# Substitutions in a nanobody directed at a DUF2695 protein

The target was a bacterial DUF2695 domain-containing protein: MPSKEEKKRRQTIRKAIVKKQRAQELAQVPISGSDLKDLFAFVDKKLESAGCDHTMRHTLAFLEQRNLAKERIIAWLAEHDGYCDCEVIANVEEHWIEITGDQNA

The starting nanobody, numbered sequentially along its chain, was: EVQLVESGGGLVQAGGSLRLSCVASGIGANLFFVAWYRQPPGNERDWVATIVGGKIKYADSVKGRFTVSRDNAKNTLYLQMNSLEPEDTATYYCWDILNQIWGQGTLVTVSS

Folding the sequences together gives this model.
């Protein structure tokens, strides 16, 4: 069995790898963290009142209001299984929490 | 302006196949951010498949039976539909995600 010192060293290496991976993933995000948090809130509210028609109409409305890069952001959302407004909340927001460690998402 | 025109619909027996086309035209038209939807008679539109760049996602109800392909030279998206069932009866639409433009639709009727 590995020693306590070897188990601690393995844990330190794993933590460093995860931290590097998260930093690399954050660098690929084409939207600021504050805009993304606002997007999630906007879409979630719209889904409550108007529902999801399985398009990205609410997501696109937000991006247009803020003059954000629709093509790059829509591609990034789809990369993380956000193909409609419902999936932006169910899948992409979960991914965002994971890479940022955000407890207030 | 961007326009989408679907074609290839028709009447087919259950178990049969059809290939639908969606032709994009106009300034800014492209088929890298497009989706297929269908509207059964008297029902709301249902999502079929989404194409975003190089990725394609299918609805569970059509996985393994429907395949999306693209001919960039013809600016045309195809939906190959195999093993068709009466429940696939619908008007099929393509939708430009970035411009939020629907095509006119093409009717598919699957008889038992």
């Amino acid at each position: 069995m590995p020693s306590k010192e070897e188990k601690k060293r393995r844990q330190t290496i794993r933590k460093a790898i995860v931290k590097k991976q998260r930093a690399q993933e954050l660098a690929q995000v084409p939207i600021s963290g504050s805009d993304l948090k606002d997007l999630f809130a906007f879409v979630d509210k719209k889904l409550e009142s108007a529902g999801c028609d399985h398009t990205m109409r609410h997501t696109l409305a937000f991006l247009e209001q803020r003059n954000l890069a629709k093509e790059r952001i829509i591609a990034w959302l789809a990369e993380h299984d956000g193909y409609c407004d419902c999936e932006v909340i169910a899948n992409v927001e979960e991914h965002w929490i994971e890479i940022t460690g955000d407890q207030n998402a | 302006e961007v326009q989408l025109v679907e074609s290839g619909g028709g009447l087919v027996q259950a178990g049969g196949s059809l290939r639908l086309s969606c032709v994009a035209s106009g300034i800014g038209a492209n088929l890298f951010f497009v989706a297929w939807y269908r509207q059964p008679p008297g029902n709301e539109r249902d999502w079929v498949a989404t194409i975003v760049g190089g990725k394609i996602k299918y609805a569970d109800s059509v996985k393994g039976r429907f395949t999306v392909s693209r001919d960039n030279a013809k600016n045309t998206l195809y939906l190959q539909m195999n093993s068709l069932e009466p429940e696939d009866t619908a008007t099929y639409y393509c939708w430009d995600i970035l411009n939020q433009i629907w095509g006119q639709g093409t009717l598919v009727t699957v008889s038992s």

None of these nanobodies was made or assayed; all structures and binding effects are predictions.

## Step 1: T50Y + V52I

In the binder's CDR2, Thr50 lay against target Tyr83, while Val52 touched target Ile74, Ala75, Ala78 and Tyr83. Enlarging both improved predicted binding, and this design became the baseline.

Tyr50 kept the Tyr83 contact and added a hydrogen bond to the backbone of target His54. Ile52 retained valine's partners except Ala75. Better filling of the space around Tyr83 may have helped, as may the new bond, but neither substitution could be credited alone.

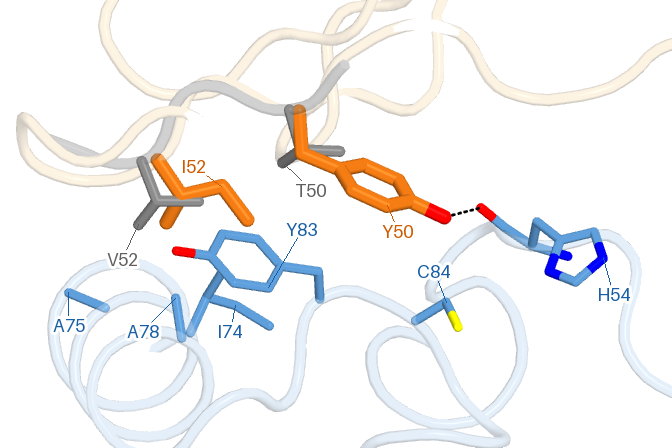
T50Y and V52I near target His54, Ile74, Ala78 and Tyr83, with old side chains gray, new ones orange and target residues blue. Here and below, any dashes link polar atoms that lie close in one sampled model; the text goes by what most predictions agree on, which may be fewer bonds.

## Step 2: I52G + Q100K

Binder Ile52 rested on target Ile74, Ala78 and Tyr83, and Gln100 in CDR3 touched target Leu60. The variant ranked far lower and was discarded.

No reliable pose emerged, so there were no new contacts to interpret. Glycine may have left a hydrophobic patch uncovered and loosened CDR2, although the added positive charge at position 100 could also have contributed.

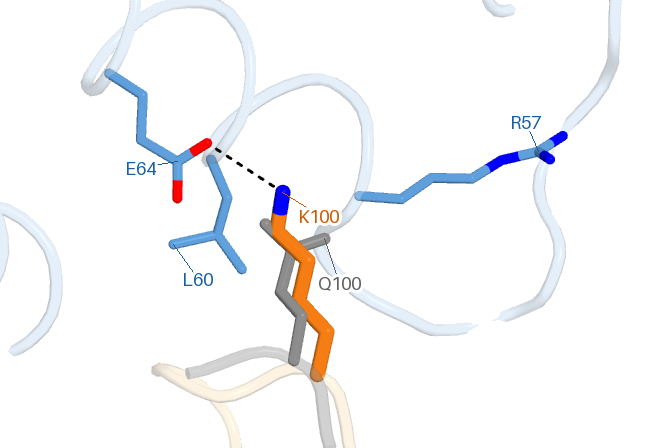
Q100K beside target Arg57, Leu60 and Glu64.

## Step 3: K55R + L98I

Lys55 in CDR2 only grazed target Glu79 and Tyr83. Leu98 in CDR3 contacted target Lys70 and Glu71, with a backbone hydrogen bond to Lys70. Together the substitutions were predicted to strengthen binding, and both joined the baseline.

Arg55 settled against Glu79, with no salt bridge apparent. Ile98 kept both of leucine's partners but lost the hydrogen bond. A subtly better fit was possible, though the contacts offered no clear explanation.

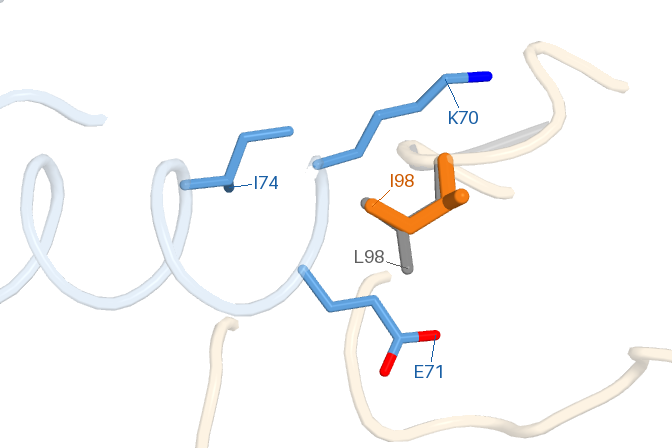
L98I with target Lys70, Glu71 and Ile74.

## Step 4: Q100E

Binder Gln100, which leaned on target Leu60, was exchanged for its acidic counterpart. Predicted binding was essentially unchanged, and the baseline kept glutamine.

Glu100 touched the same leucine. The two side chains are nearly identical in shape, which probably mattered more to this contact than the charge at the tip.

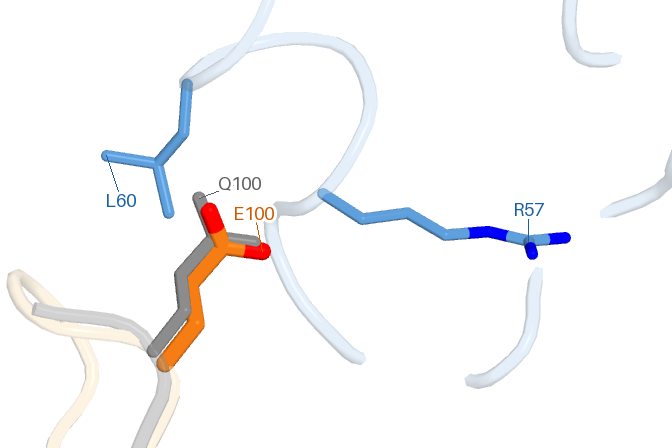
Q100E near target Arg57 and Leu60.

## Step 5: K57Y + I97F

Lys57 in CDR2 formed salt bridges with target Asp81 and Glu87 and lay along Tyr83. Ile97 in CDR3 brushed target Met56 and Leu60. With aromatic rings at both positions, predicted binding was greatly reduced, and neither was kept.

The complex could not be modelled with confidence. Tyrosine lacks the charge that pairs lysine with acidic neighbours, a plausible cause, but the extra bulk at position 97 may have shared the blame.

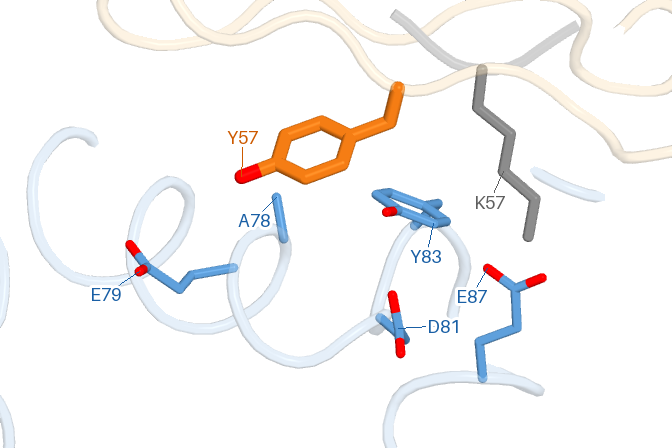
K57Y among target Asp81, Tyr83 and Glu87.

## Step 6: W95N

Trp95 in CDR3 had no consistent contact with the target in the current baseline. Replacing it with the smaller, polar asparagine gave a design that ranked higher and became the new baseline.

Asn95 made no lasting contact either. Elsewhere, however, binder Ile98 reached target Ile74, and framework Trp102 came to rest on target Thr55. The benefit was probably indirect, with removal of a bulky ring letting nearby residues sit closer to the target.

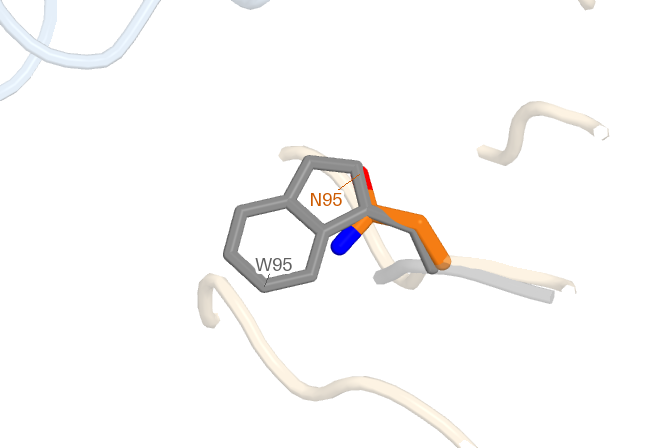
W95N, with no target residue close enough to be drawn.

## Step 7: Y50L + Q100E

Binder Tyr50 hydrogen-bonded to the target's His54 backbone and touched Tyr83, while binder Gln100 met target Leu60. The pair left predicted binding about the same, so the baseline stood.

Leu50 and Glu100 preserved the packing, but the hydrogen bond disappeared. In the framework, Glu44 and Asp46 engaged target His54 as Trp47 shifted from it to Tyr83. Binder Arg55 lost target Glu79, and binder Lys57 lost its bridge to target Asp81. These changes may have balanced out, suggesting that the tyrosine's bond was replaceable.

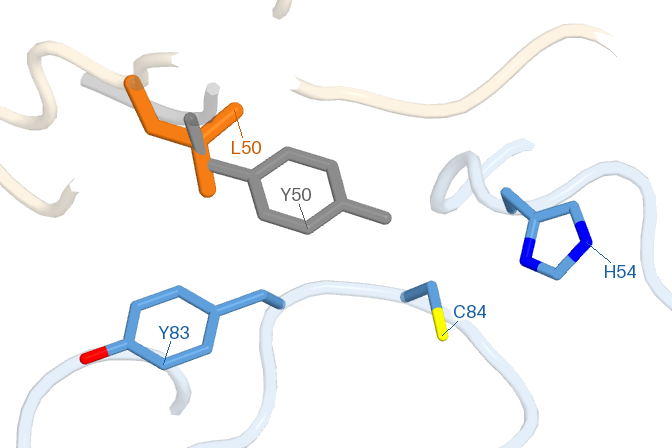
Y50L beside target His54, Tyr83 and Cys84.

## Step 8: F33L + K57P

Phe33 in CDR1 covered Glu71, Ile74 and Ala75 on a target helix. Binder Lys57 bridged target Asp81 and Glu87 and touched Tyr83. This combination was predicted to weaken binding sharply and was dropped.

Leu33 reached only Glu71, and Pro57 only Tyr83. Binder Tyr50 lost its hydrogen bond and Ile52 lost target Ile74. At target His54, framework Glu44 and Asp46 replaced Trp47. Poorer helix coverage and missing salt bridges were both likely costs, and proline may also have distorted the backbone.

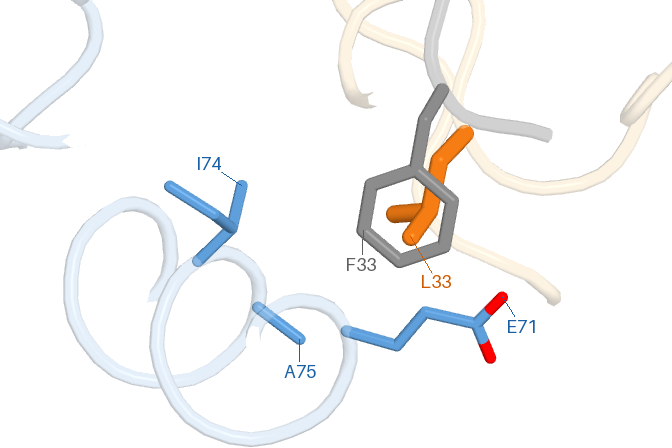
F33L facing target Glu71, Ile74 and Ala75.

## Step 9: Y50R + I97S

Binder Tyr50 engaged the target's His54 backbone and Tyr83, whereas Ile97 scarcely reached target Leu60. The resulting design ranked far below the baseline and was set aside.

Arg50 kept Tyr83 and traded the hydrogen bond for a salt bridge with target Glu87. Ser97 still only skimmed Leu60. Binder Asp46 gained target His54, while binder Phe33 lost target Ala75. The new bridge may not have repaid the cost of partly burying a charge, or serine may have removed hydrophobic support from CDR3.

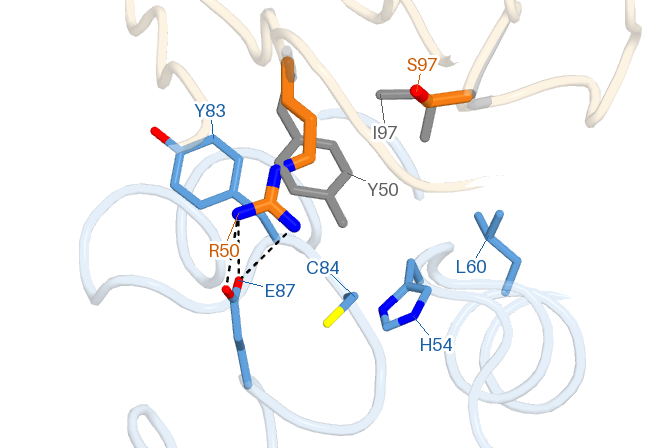
Y50R and I97S with target His54, Leu60, Tyr83 and Glu87.

## Step 10: N30M + I97F

Asn30 in CDR1 made a hydrogen bond to target Glu71, and binder Ile97 lightly touched target Leu60. Predicted binding was reduced, leaving the baseline in place.

Met30 found no stable partner. Phe97 pressed against target Met56, but binder Ile98 lost target Ile74. Methionine cannot replace asparagine as a hydrogen-bond donor, and the ring may have displaced its neighbour; either could account for the decline.

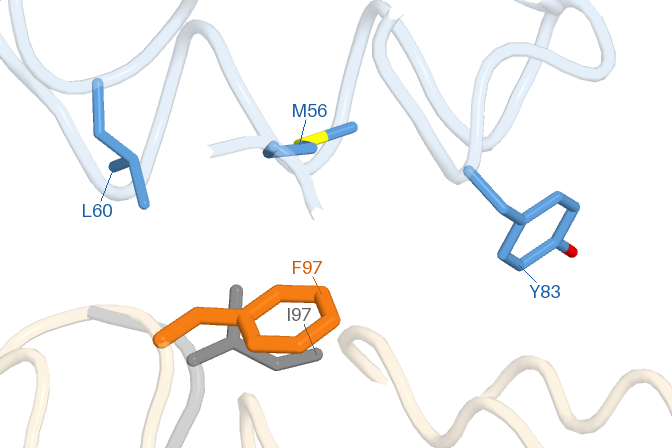
I97F near target Met56, Leu60 and Tyr83.

## Step 11: Y50T + I98L

Both substitutions restored starting residues. Binder Tyr50 had contacted the target's His54 backbone and Tyr83, and binder Ile98 had touched target Lys70, Glu71 and Ile74. The variant ranked lower and was not adopted.

Leu98 kept all of isoleucine's partners and regained the backbone hydrogen bond to Lys70. Thr50 still touched Tyr83 but no longer bonded to His54, making the shorter side chain at position 50 the likelier cause.

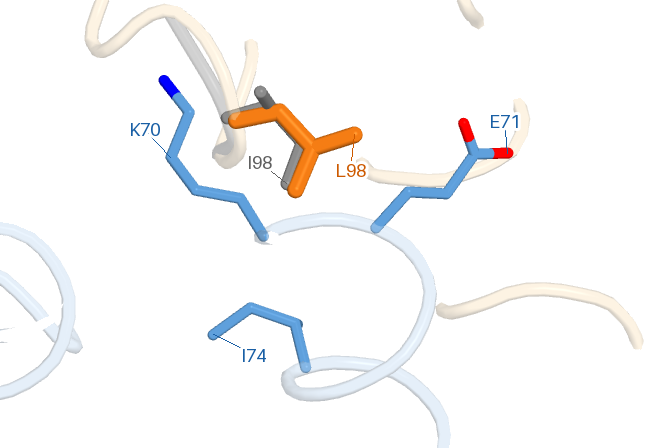
I98L against target Lys70, Glu71 and Ile74.

## Step 12: F33Y + I98V

These binder residues shared a target helix, Phe33 touching Glu71, Ile74 and Ala75, and Ile98 touching Lys70, Glu71 and Ile74. Predicted binding hardly changed, and the baseline was retained.

Tyr33 lost Ala75 but hydrogen-bonded to the Glu71 backbone, while the smaller Val98 held only Lys70. The added bond may have offset the thinner packing.

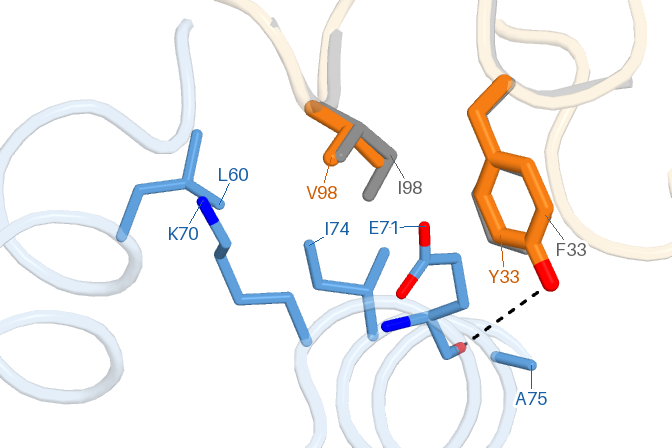
F33Y and I98V along target Lys70, Glu71, Ile74 and Ala75.

## Step 13: F33Y + I97K

Tyrosine again replaced binder Phe33, which spanned target Glu71, Ile74 and Ala75. This time lysine replaced binder Ile97, at the edge of target Leu60. Predicted binding fell steeply, and the pair was rejected.

Lys97 touched target Met56 and hydrogen-bonded to the Tyr83 backbone, but Tyr33 retained only Glu71. Because F33Y had been tolerated in step 12, suspicion fell on lysine, whose new contacts may have pulled the binder out of position on the helix.

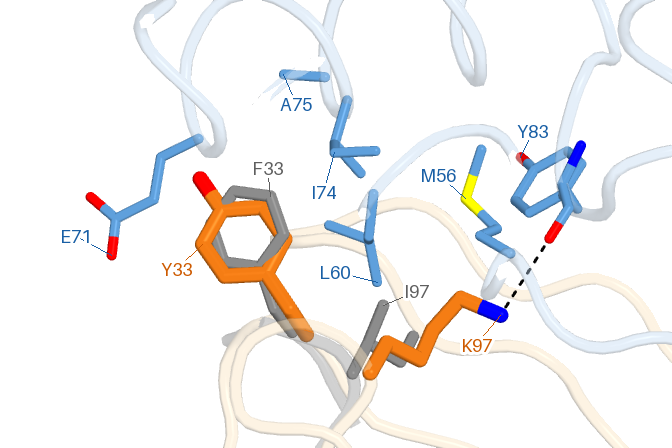
F33Y and I97K with target Met56, Glu71, Ile74 and Tyr83.

## Step 14: R55Q

Binder Arg55, resting against target Glu79, became a neutral glutamine. The design ranked about level with the baseline, so arginine stayed.

Gln55 contacted target Tyr83 instead. A positive charge thus appeared unnecessary here, perhaps because another long polar side chain could find a comparable contact.

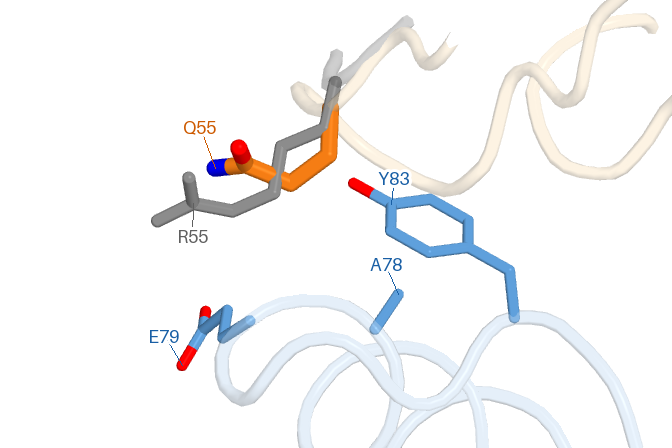
R55Q near target Ala78, Glu79 and Tyr83.

## Step 15: F33V + R55V

Binder Phe33 lay across target Glu71, Ile74 and Ala75, and binder Arg55 met target Glu79. Shortening both to valine was predicted to weaken binding greatly, and neither change was carried forward.

Val33 merely grazed Ile74, and Val55 made only faint contact with target Tyr83. Binder Ile52 also lost Ile74, as it had in step 8. The ring at position 33 may therefore have supported neighbouring packing, although its effect was not isolated.

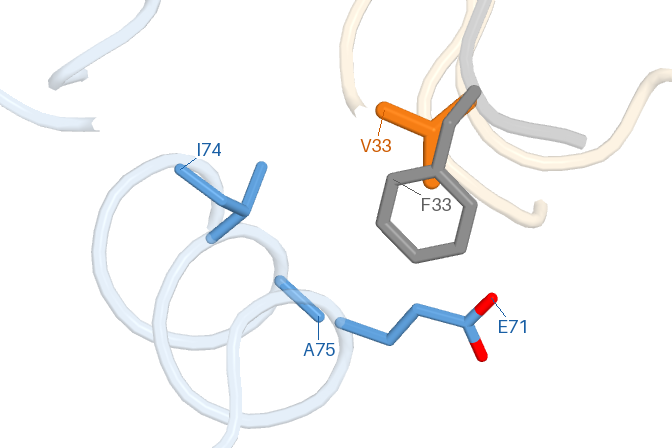
F33V opposite target Glu71, Ile74 and Ala75.

## Step 16: Y50R + I97A

Arginine again replaced binder Tyr50, the partner of target His54 and Tyr83, while alanine replaced binder Ile97, which brushed target Leu60. The design ranked far lower, and the baseline held.

Arg50 touched Tyr83 and paired with target Glu87, without the His54 bond; Ala97 remained marginal to Leu60. Binder Phe33 moved from target Glu71 and Ala75 to Met56, and binder Ile98 lost target Lys70. Binder Phe32 and Arg55 picked up target Glu71 and Ala78, respectively. This suggested a disturbed fit on the helix, which either substitution could have caused.

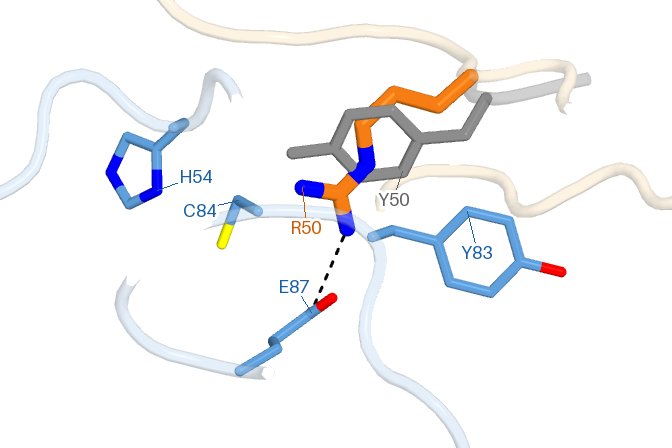
Y50R among target His54, Tyr83, Cys84 and Glu87.

## Step 17: I98L

Binder Ile98, in contact with target Lys70, Glu71 and Ile74, was changed on its own. Predicted binding was effectively unchanged, and isoleucine remained.

Leu98 kept those partners and added the backbone hydrogen bond to Lys70. The isomers seemed interchangeable in this background, which pointed to Y50T as the source of the loss in step 11.

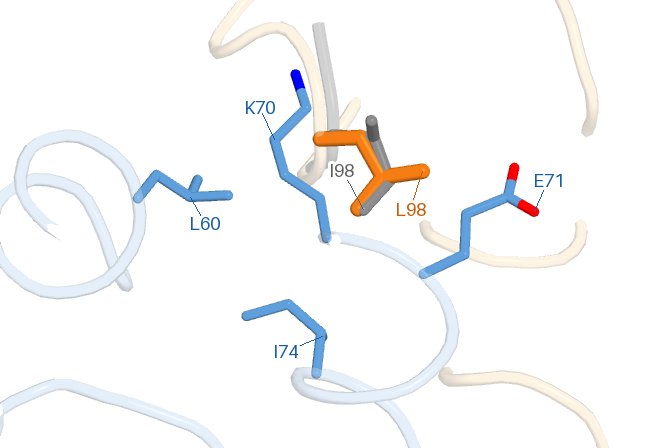
I98L beside target Leu60, Lys70, Glu71 and Ile74.

## The final design

The best design was the baseline from step 6, carrying T50Y + V52I + K55R + W95N + L98I. It ranked far higher than the starting nanobody, and its interface was predicted with confidence.

Its sequence was: EVQLVESGGGLVQAGGSLRLSCVASGIGANLFFVAWYRQPPGNERDWVAYIIGGRIKYADSVKGRFTVSRDNAKNTLYLQMNSLEPEDTATYYCNDIINQIWGQGTLVTVSS

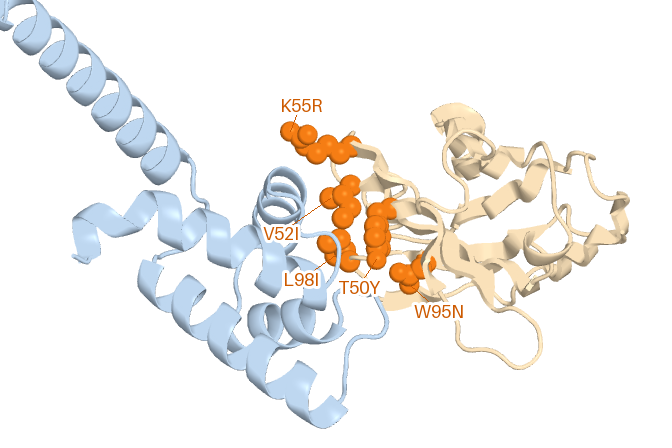
The whole final complex, with the target pale blue, the binder pale orange and side chains that differ from the start as orange spheres.

## What the predictions favored

Along the target helix running through Lys70 to Glu79, the predictions favored an aromatic ring at binder position 33 and aliphatic side chains at 52 and 98, with Asn30 bonding to target Glu71. Around target Tyr83, they favored a large uncharged residue at binder position 50, tyrosine or leucine, and Lys57 to pair with target Asp81 and Glu87. Framework Tyr37, Trp47 and Trp102 covered the target's His54 and Thr55 loop but were never varied.

Within CDR3, asparagine was preferred to tryptophan at 95. Isoleucine looked worth keeping at 97 despite its slight contact: every design that replaced it ranked lower, though each carried a second substitution. Binder positions 55 and 100 tolerated other long polar side chains.

The predictions argued against combinations that removed the ring at 33, the side chain at 52 or the charge at 57, or that put threonine or arginine at 50. A new salt bridge or hydrogen bond was no assurance of better predicted binding, especially when packing on the helix was lost along with it.